# Editing an antibody against a DUF4142 protein

Our target is a DUF4142 domain-containing protein from Bacteroidota: MKKVSIVFLFFAGTTVFQACNDSSTTQDTATTSTDSTKMAPATTDTGMANNNMASTAPVSKESSEFVMKAASGGMMEVELGQMAQQKAKSQRVKDFASMLVTDHTNANNELKSLATANNVSVPTTMMTDHQKHVDMMKNKTGTDFDKAYISMMVADHKEDIEQYKKEANATSNDAFKGFAAKALPVLQKHMDSAQAIHNGKM

We start from this antibody Fv, numbered sequentially along each chain: VH: QVQLQQPGAELVKPGASVKLSCKASGYNFDNVEINWVKQRPGQGLEWIGNVLLVVDATNYNEKFKNKATLTVDTSSSTAYMQLSSLTSDDSAFYYCVRERKGIFDYWGQGTLVTVSA VL: EIVMTQAAPSVPVTPGESVSISCRSSKSLKDEYYNALLNWFLQRPGQSPQLLIYRASSRFSGVPDRFSGSGSETAFTLRTSRVEAEDVGVYYCMQTLSTEGTFGSGTKLELK

Co-folded model of the target and the binder:
């Protein structure tokens, strides 16, 4: 079984200056577009100034892998949450699932927008192991479904929090670092809620 | 650090059932699968089925779905396979193996089941 | 079902020689997230299988760097350079793209 990943957030640190400049061109207000030429005119903005860095920083291999795993996990959590809205026996579990569907749908859309703006490919299908987990849950019913869903969500969010902490503390300074940092409180809330249901509290 | 511990051998009579155990240790509770694999002496490997430990969910190879029953005790991290209606064709090594993200990384030592009248 | 084919049932080698073992799948094992969902195992005499290579080309922890894997989609190769006596055994490929994982028939590495 593969590591369970992950999830989402809305983003907040992704105010992109002047367009995501990985593709850099349009609002080169700064005139960068024209000049590489001479410079003392040297208004070469070495365009690499800090106001460009947040929007033009190259996306690291690690951040690209984070995006891939986060997208897959978000697809799984939305699909499992929708399944739980239909199949769960406990209303408390159904309410939890509805929260996850809402939060992860929003986060999936935000991640896709951020990835597109930074020329990072987002997969359209979930990882094979995530799809296998979804398929396995289809065979559970009743109280067994509720216990299995909550157990999976606790384990999944523990792993997510680790992965998101790693991305939030990455040495690269790209848009996904901020996205991960803003997500952590939401993931913690989800895990605390799942854990409370697991323990029979709430 | 992950270990999968299996009994070394089981001697059983035709028509009986046997329940094989596979105790996982290493305390890394995450979404891993335990797979079961059959190997007749001197022959190749054949996948029987798997269980997702955290949720006790199973898949079976069609060839074994009327022979094997896979279960798990999540509190002890122990996976079980029960083989029913044993015949001499069931005499084999049976391995449990951990899977993470399509990686079959840790194998038990295997249990040799011998079906003998 | 994805059929895994190891055409050579055995490969004789001289100690110190390099050797390659082939595996083919009936269907692409390419994964959107990883190179290919293919494992290579070595089963030494009297032992359980042990993982050598995962995802077609990644060496598992503790495996000597004389082992390498290559290939993509449907054709895969395990290579070991400078063969040692401890490398004797049966080598299996296995796909894990589908829920029902399937193994190749094995290729026995024998010293001449």
């Amino acid at each position: 079984m593969k590591k369970v990943s992950i999830v989402f957030l809305f983003f907040a640190g992704t105010t992109v200056f002047q367009a995501c400049n990985d593709s850099s061109t349009t609002q080169d207000t700064a005139t960068t577009s024209t000049d590489s030429t001479k410079m003392a005119p040297a208004t070469t903005d070495t365009g690499m100034a800090n106001n460009n860095m947040a929007s033009t920083a190259p996306v690291s291999k690690e951040s690209s892998e984070f995006v891939m795993k986060a997208a897959s996990g978000g697809m799984m959590e939305v699909e499992l949450g929708q399944m739980a809205q239909q199949k769960a026996k406990s209303q408390r579990v159904k309410d939890f699932a509805s929260m996850l569907v809402t939060d992860h749908t929003n986060a999936n859309n935000e991640l896709k927008s951020l990835a597109t703006a930074n020329n990072v490919s987002v997969p359209t299908t979930m990882m094979t192991d995530h799809q296998k987990h979804v398929d396995m849950m289809k065979n559970k019913t009743g109280t067994d479904f509720d216990k299995a869903y909550i157990s999976m969500m606790v384990a999944d969010h523990k792993e997510d929090i680790e992965q998101y902490k790693k991305e939030a503390n990455a040495t690269s300074n790209d848009a996904f670092k901020g996205f991960a940092a803003k997500a952590l409180p939401v993931l913690q809330k989800h895990m605390d809620s799942a854990q409370a249901i697991h323990n029979g509290k709430m | 650090q992950v270990q999968l511990q299996q009994p070394g051998a089981e001697l059983v009579k035709p028509g009986a059932s046997v329940k094989l155990s596979c105790k996982a240790s290493g305390y890394n509770f995450d979404n891993v699968e335990i797979n079961w694999v059959k190997q007749r002496p001197g022959q190749g490997l054949e996948w029987i089925g798997n269980v997702l430990l955290v949720v006790d969910a199973t898949n079976y190879n069609e060839k074994f779905k009327n022979k094997a029953t896979l279960t798990v005790d999540t509190s002890s991290s122990t996976a079980y396979m029960q083989l029913s209606s044993l015949t001499s064709d069931d005499s084999a090594f049976y391995y449990c193996v951990r899977e993470r993200k399509g990686i079959f990384d840790y194998w038990g030592q295997g249990t040799l089941v011998t079906v003998s009248a | 079902e994805i059929v895994m084919t190891q055409a050579a049932p055995s490969v004789p080698v001289t100690p110190g020689e390099s050797v390659s073992i082939s595996c083919r799948s009936s269907k692409s094992l390419k994964d959107e997230y990883y190179n290919a969902l293919l494992n290579w195992f070595l089963q030494r005499p009297g032992q359980s299988p042990q993982l050598l290579i995962y995802r077609a080309s990644s060496r598992f922890s503790g495996v000597p760097d004389r082992f390498s894997g290559s290939g993509s989609e449907t054709a895969f190769t395990l290579r070991t350079s400078r063969v040692e006596a401890e490398d004797v055994g049966v080598y299996y490929c296995m796909q894990t793209l589908s829920t029902e994982g399937t193994f190749g028939s094995g290729t026995k590495l024998e010293l001449k």

Every structure and binding outcome here is a computed prediction, untested by experiment.

## Trial 1: arginine at light 33

We begin with arginine in place of light Tyr33. This CDR-L1 tyrosine lies against the target's Met68, Ser72, Pro123, Met126 and Met127, and hydrogen-bonds to its Thr125 backbone.

The prediction is a large regression from the starting design, our incumbent. No reliable pose emerges. A flexible, charged chain is probably a poor substitute for a ring among methionines.

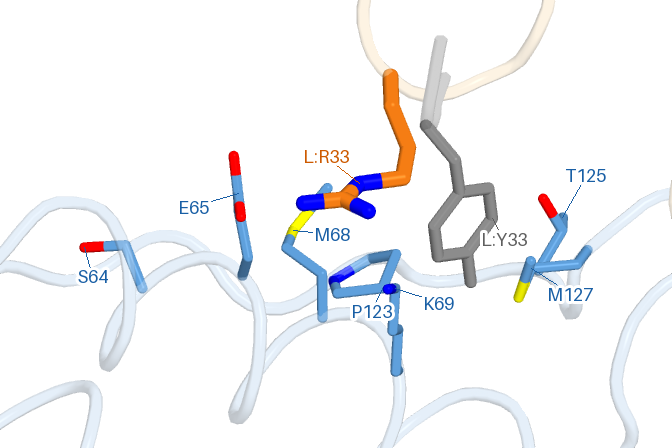
Arginine at light 33, overlaid on the earlier pose near target Met68 and Met127, with old side chains gray, new ones orange and target residues blue. Here and below, any dashes link polar atoms that lie close in one sampled model; some don't hold up in repeat predictions, and the text doesn't count them.

## Trial 2: tyrosine at heavy 31

Next comes tyrosine in place of heavy Asn31, a CDR-H1 residue touching the target's His133.

The variant is predicted to perform on par with the incumbent. The binder shifts, and the ring meets target Ala155, Asp156 and Glu159, while light Ser98 loses a backbone hydrogen bond to target Lys132. Gains and losses may cancel.

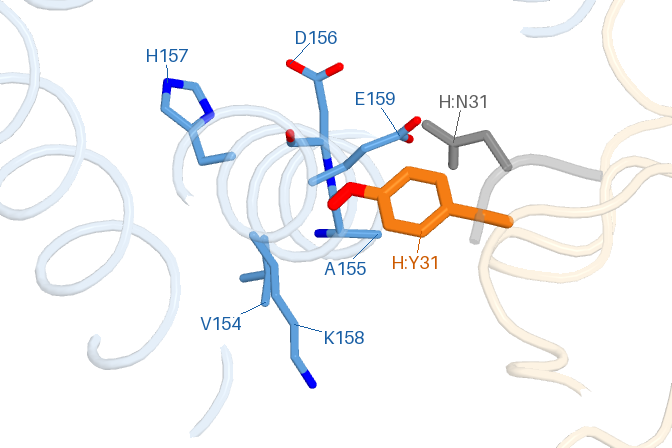
Tyrosine at heavy 31 near target Ala155, Asp156 and Glu159, with the old binder overlaid on the new pose.

## Trial 3: threonine at heavy 31, methionine at heavy 99

Now we put threonine in place of heavy Asn31, beside target His133, and methionine in place of heavy Glu99, which grazes target Lys132 from CDR-H3.

Predicted binding strength seems far lower than the incumbent's. With no dependable pose, we cannot tell which replacement is responsible, or why.

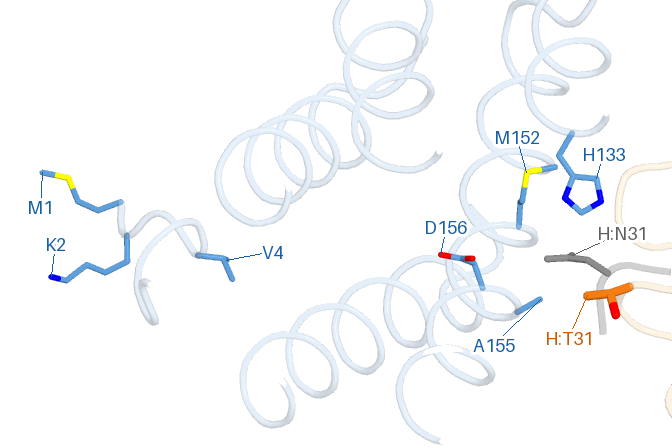
Threonine at heavy 31, with target His133, Met152 and Asp156.

## Trial 4: tryptophan at heavy 102, glutamine at light 32

Here we try tryptophan in place of heavy Gly102, which has no steady target contact, and glutamine in place of light Glu32. That glutamate touches target Pro123 and hydrogen-bonds to Thr125 and the Thr124 backbone.

The variant is modelled as a much weaker binder, again without a trustworthy pose. Added bulk in CDR-H3 or the lost carboxylate could be responsible.

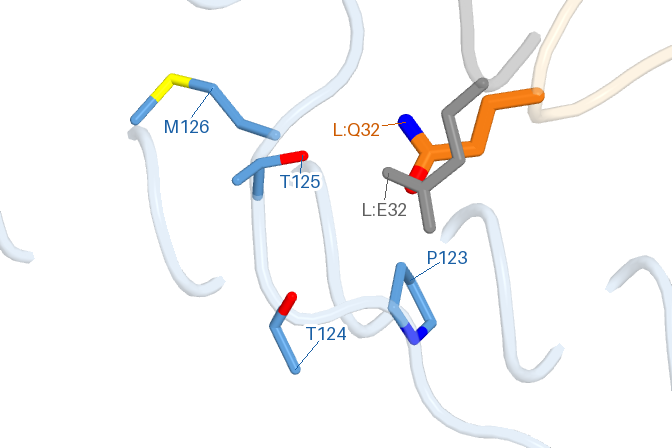
Glutamine at light 32 beside target Pro123, Thr124 and Thr125.

## Trial 5: phenylalanine at heavy 52

We put phenylalanine in place of heavy Leu52, which rests on target His133 and Met136 from CDR-H2.

Predicted binding is better, and this variant becomes the incumbent. The ring keeps both partners. As the pose adjusts, heavy Val54 gains target Met152 and heavy Asn59 leaves target Met136. A broad aromatic face plausibly fits histidine and methionine better than a branched chain does.

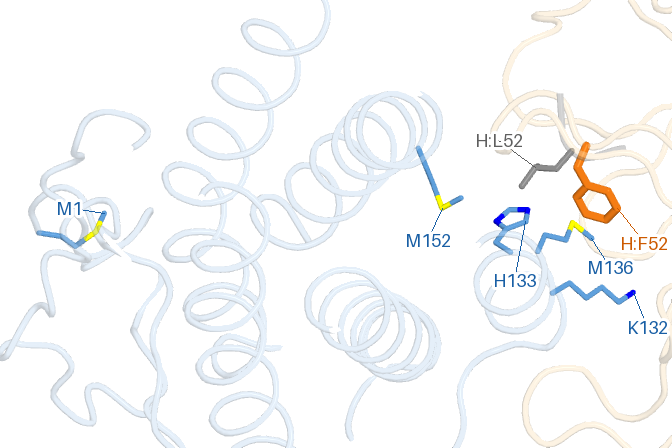
Phenylalanine at heavy 52, with target His133, Met136 and Met152.

## Trial 6: isoleucine at heavy 54, threonine at light 33

Take isoleucine in place of heavy Val54, which touches target Met152, and threonine in place of light Tyr33, the ring among the target's methionines.

Predicted affinity falls steeply. Isoleucine keeps Met152, but threonine holds only target Met68 and Met127 and lacks the backbone hydrogen bond. Heavy Ala57 also leaves target Met136. The missing ring is the likelier cause, though the pairing prevents certainty.

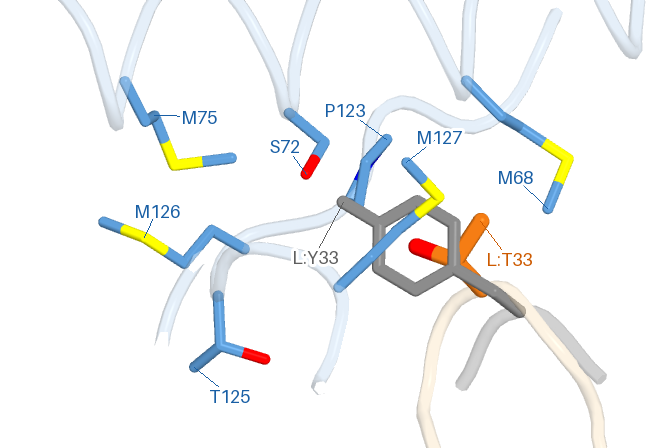
Threonine at light 33 near target Met68 and Met127.

## Trial 7: histidine at heavy 31, aspartate at heavy 102

Now we have histidine in place of heavy Asn31, which currently just brushes target Ala155 and Glu159, and aspartate in place of heavy Gly102, which has no lasting contact.

The prediction is an improvement, and both replacements join the incumbent. Histidine touches target His133 and Ala155 and hydrogen-bonds to Asp156 and Glu159. Aspartate forms a salt bridge with target Lys132 and a hydrogen bond to the Asp129 backbone, despite that residue's like charge. Heavy Glu33 gains a hydrogen bond to target His133. Both positions find polar partners, so either may contribute.

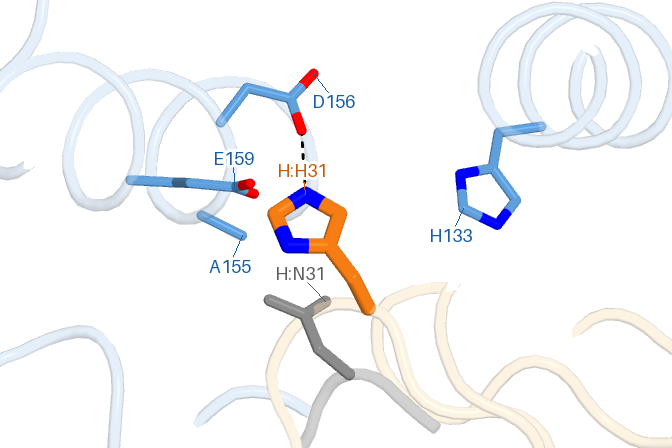
Histidine at heavy 31, with target His133, Ala155, Asp156 and Glu159.

## Trial 8: glycine at light 31, leucine at light 33

Consider glycine in place of light Asp31, which hydrogen-bonds to target Thr128, and leucine in place of light Tyr33, still seated among the methionines and bonded to the target's Thr125 backbone.

The variant is predicted to perform far worse than the incumbent. Glycine makes no steady contact, leucine keeps only target Met68 and Met127, and heavy-chain hydrogen bonds to target His133 and Asp129 disappear. Hydrophobicity alone may not replace tyrosine's reach, although losing the aspartate could also matter.

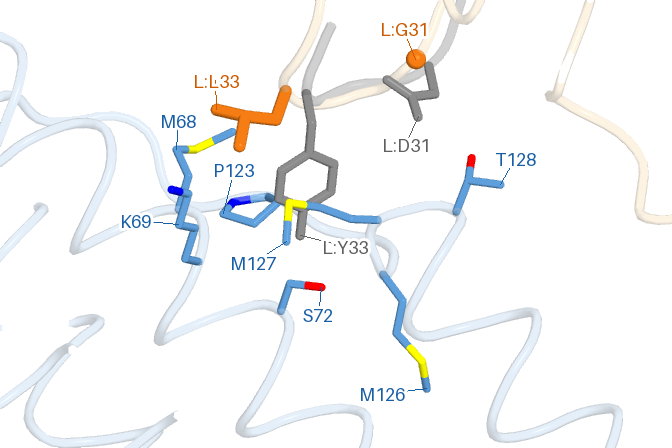
Leucine at light 33 and glycine at light 31, with target Met68, Met127 and Thr128.

## Trial 9: tryptophan at heavy 29 and 30

We try tryptophan in place of both heavy Phe29, which touches target Phe8, and heavy Asp30, which skims target Ala155 and Lys158.

Predicted binding strength seems level, so the incumbent stays. Heavy Trp29 only grazes target Leu9, while heavy Trp30 covers target Ala155, Lys158 and Glu162. Extra bulk on this largely charged surface apparently brings no net benefit.

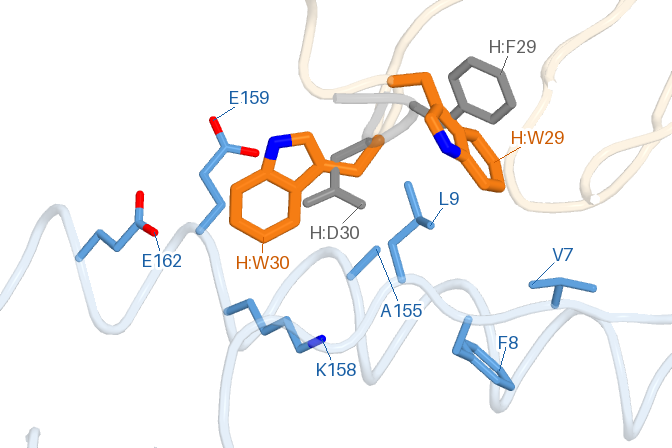
Tryptophans at heavy 29 and 30, with target Phe8, Leu9, Ala155, Lys158 and Glu162.

## Trial 10: leucine at heavy 29 and 31

Next is leucine in place of both heavy Phe29, against target Phe8, and heavy His31, hydrogen-bonded to target Asp156 and Glu159.

This variant is modelled as a stronger binder and becomes the incumbent. Heavy Leu29 has no steady contact, and heavy Leu31 touches target Ala155 and Glu159 without hydrogen bonds. In the shifted pose, heavy Asp30 settles on Ala155 and heavy Arg100 forms a salt bridge with Glu159. That rearrangement may outweigh the lost bonds, but we cannot credit either leucine alone.

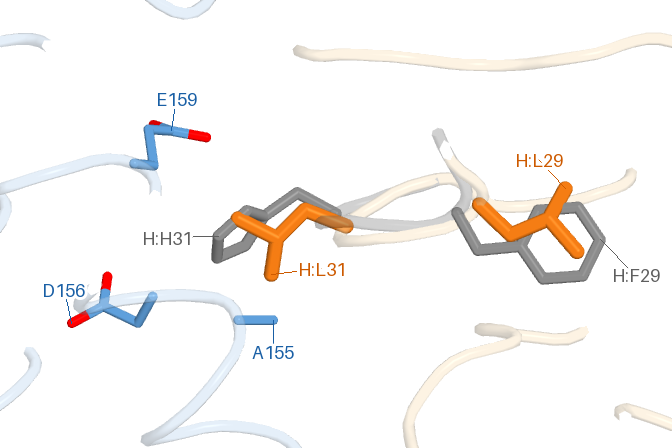
Leucines at heavy 29 and 31, with target Ala155, Asp156 and Glu159 and the old binder overlaid on the new pose.

## Trial 11: tyrosine at heavy 30, serine at light 33

We put tyrosine in place of heavy Asp30, which rests on target Ala155, and serine in place of light Tyr33, with its broad methionine contacts.

Predicted binding is worse. The new tyrosine hydrogen-bonds to target Glu162, but serine retains only target Met68. Heavy Val55 and Asp56 also lose their backbone hydrogen bonds to target Lys140. These losses probably exceed the gains.

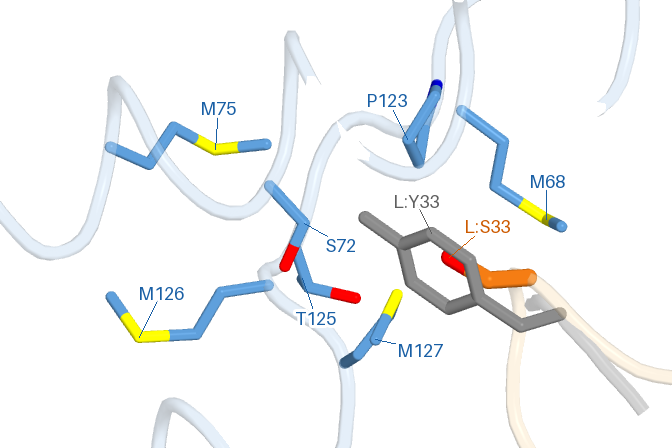
Serine at light 33, with target Met68, Pro123 and Met127.

## Trial 12: alanine at light 61

Here is alanine in place of light Ser61, a CDR-L2 residue with no regular target contact.

Predicted affinity stays level, and we keep the incumbent. Alanine finds no steady partner either, which likely explains the result.

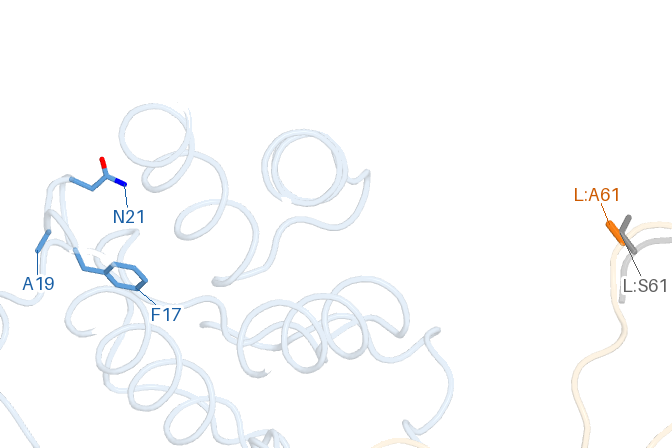
Alanine at light 61, with target Phe17, Ala19 and Asn21.

## Trial 13: phenylalanine at heavy 55, arginine at heavy 102

Now take phenylalanine in place of heavy Val55, which nestles against target Met137, Ala148 and Met152, and arginine in place of heavy Asp102, the salt-bridge partner of target Lys132.

The prediction is a large regression. Phenylalanine keeps valine's contacts and adds target Met136. Arginine pairs with target Asp129 but brings positive charge close to Lys132, and heavy Asp30 and Leu31 each lose a contact. Charge repulsion or the larger ring could be displacing the binder.

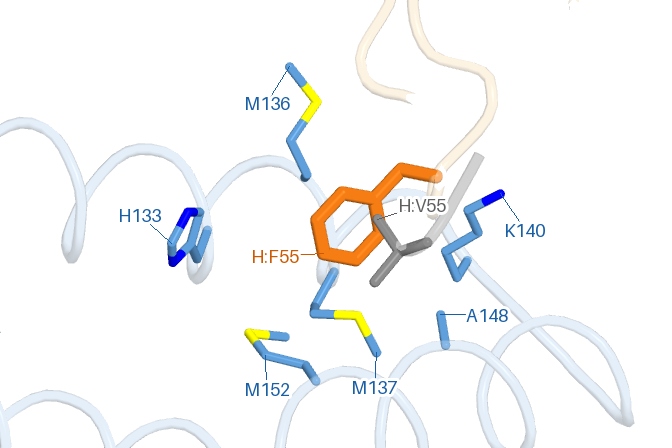
Phenylalanine at heavy 55, with target Met136, Met137, Ala148 and Met152.

## Trial 14: tryptophan at heavy 52, arginine at light 32

We try tryptophan in place of heavy Phe52, now touching target His133, Met136 and Met152, and arginine in place of light Glu32, hydrogen-bonded to target Thr124 and Thr125.

The variant is predicted to perform far worse than the incumbent. Tryptophan keeps the same partners, but heavy Val55 loses target Met152 and its bond to Lys140. Arginine touches only target Pro123, probably because it cannot accept hydrogen bonds as glutamate does. Crowding by tryptophan may contribute too.

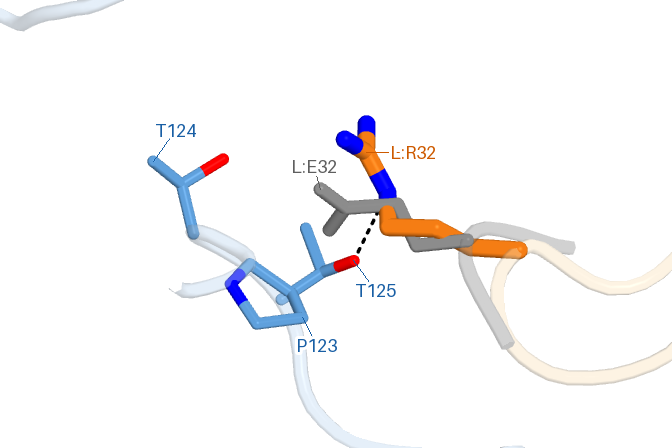
Arginine at light 32 beside target Pro123, Thr124 and Thr125.

## Trial 15: phenylalanine at heavy 31, tyrosine at light 60

Next we put phenylalanine in place of heavy Leu31, against target Ala155 and Glu159, and tyrosine in place of light Phe60, which has no steady target contact.

Predicted binding strength seems lower than the incumbent's. Phenylalanine trades Glu159 for target His133, Met152 and Asp156 as the pose moves, while tyrosine remains unengaged. The contacts do not clearly explain the decline.

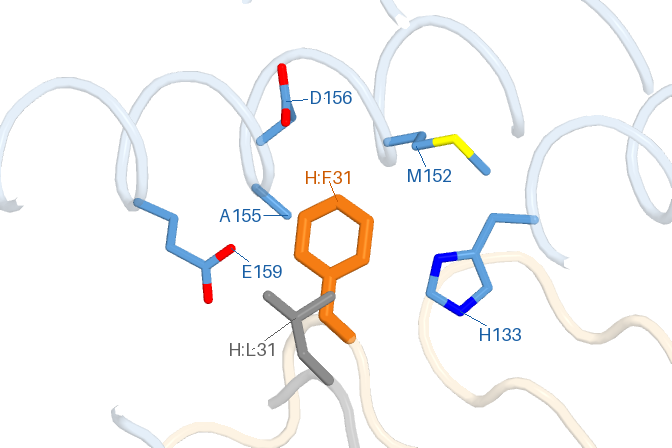
Phenylalanine at heavy 31, with target His133, Met152, Ala155 and Asp156.

## Trial 16: lysine at heavy 100, aspartate at light 32

Consider lysine in place of heavy Arg100, salt-bridged to target Glu159, and aspartate in place of light Glu32, bonded to target Thr124 and Thr125.

The variant is modelled as an equivalent binder, so the incumbent stands. Lysine preserves the salt bridge, and the shorter aspartate keeps a hydrogen bond to Thr125 while losing Thr124. Retaining both charges may be enough.

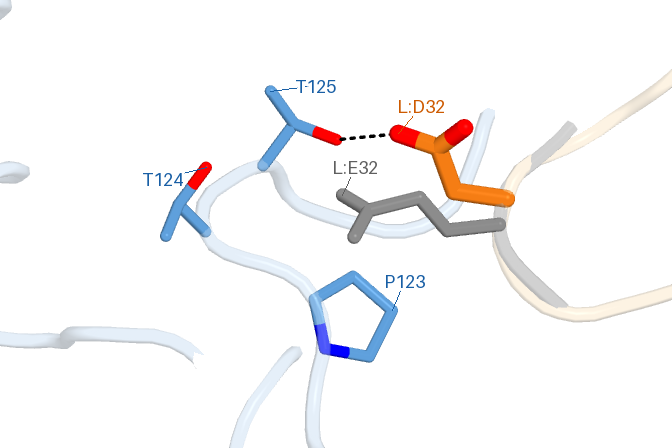
Aspartate at light 32 beside target Pro123, Thr124 and Thr125.

## What this target wants

The best design comes from trial 10. It carries heavy Leu29, Leu31, Phe52 and Asp102 with the original light chain, and is predicted to bind far better than the start, with a confidently modelled interface.

Its sequence is: VH: QVQLQQPGAELVKPGASVKLSCKASGYNLDLVEINWVKQRPGQGLEWIGNVFLVVDATNYNEKFKNKATLTVDTSSSTAYMQLSSLTSDDSAFYYCVRERKDIFDYWGQGTLVTVSA VL: EIVMTQAAPSVPVTPGESVSISCRSSKSLKDEYYNALLNWFLQRPGQSPQLLIYRASSRFSGVPDRFSGSGSETAFTLRTSRVEAEDVGVYYCMQTLSTEGTFGSGTKLELK

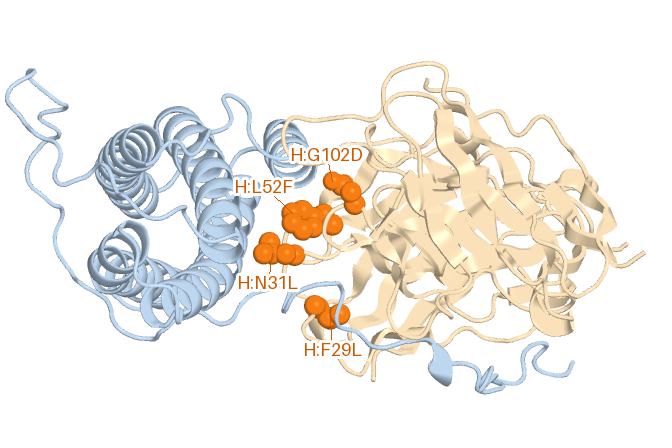
The final complex, with the target pale blue, the binder pale orange and side chains changed from the start as orange spheres.

The predictions favor hydrophobic contact on two methionine-rich patches. Light Tyr33 covers the one around target Met68, Met126 and Met127 while hydrogen-bonding to the backbone. Heavy Phe52, the only gain isolated by a single replacement, covers target His133, Met136 and Met152, with the compact heavy Val55 alongside.

Around these patches, they favor an acid at light 32 for target Thr124 and Thr125, aspartate at light 31 for target Thr128, aspartate at heavy 102 for target Lys132, and a positive side chain at heavy 100 for target Glu159. Leucine at heavy 31, together with leucine at heavy 29, suits the surface by target Ala155.

They argue against replacing light Tyr33, since every variant lacking it is predicted to bind less well. More tentatively, because the changes came in pairs, they disfavor removing the acids at light 31, light 32 and heavy 102, or enlarging heavy Leu31, Phe52 and Val55.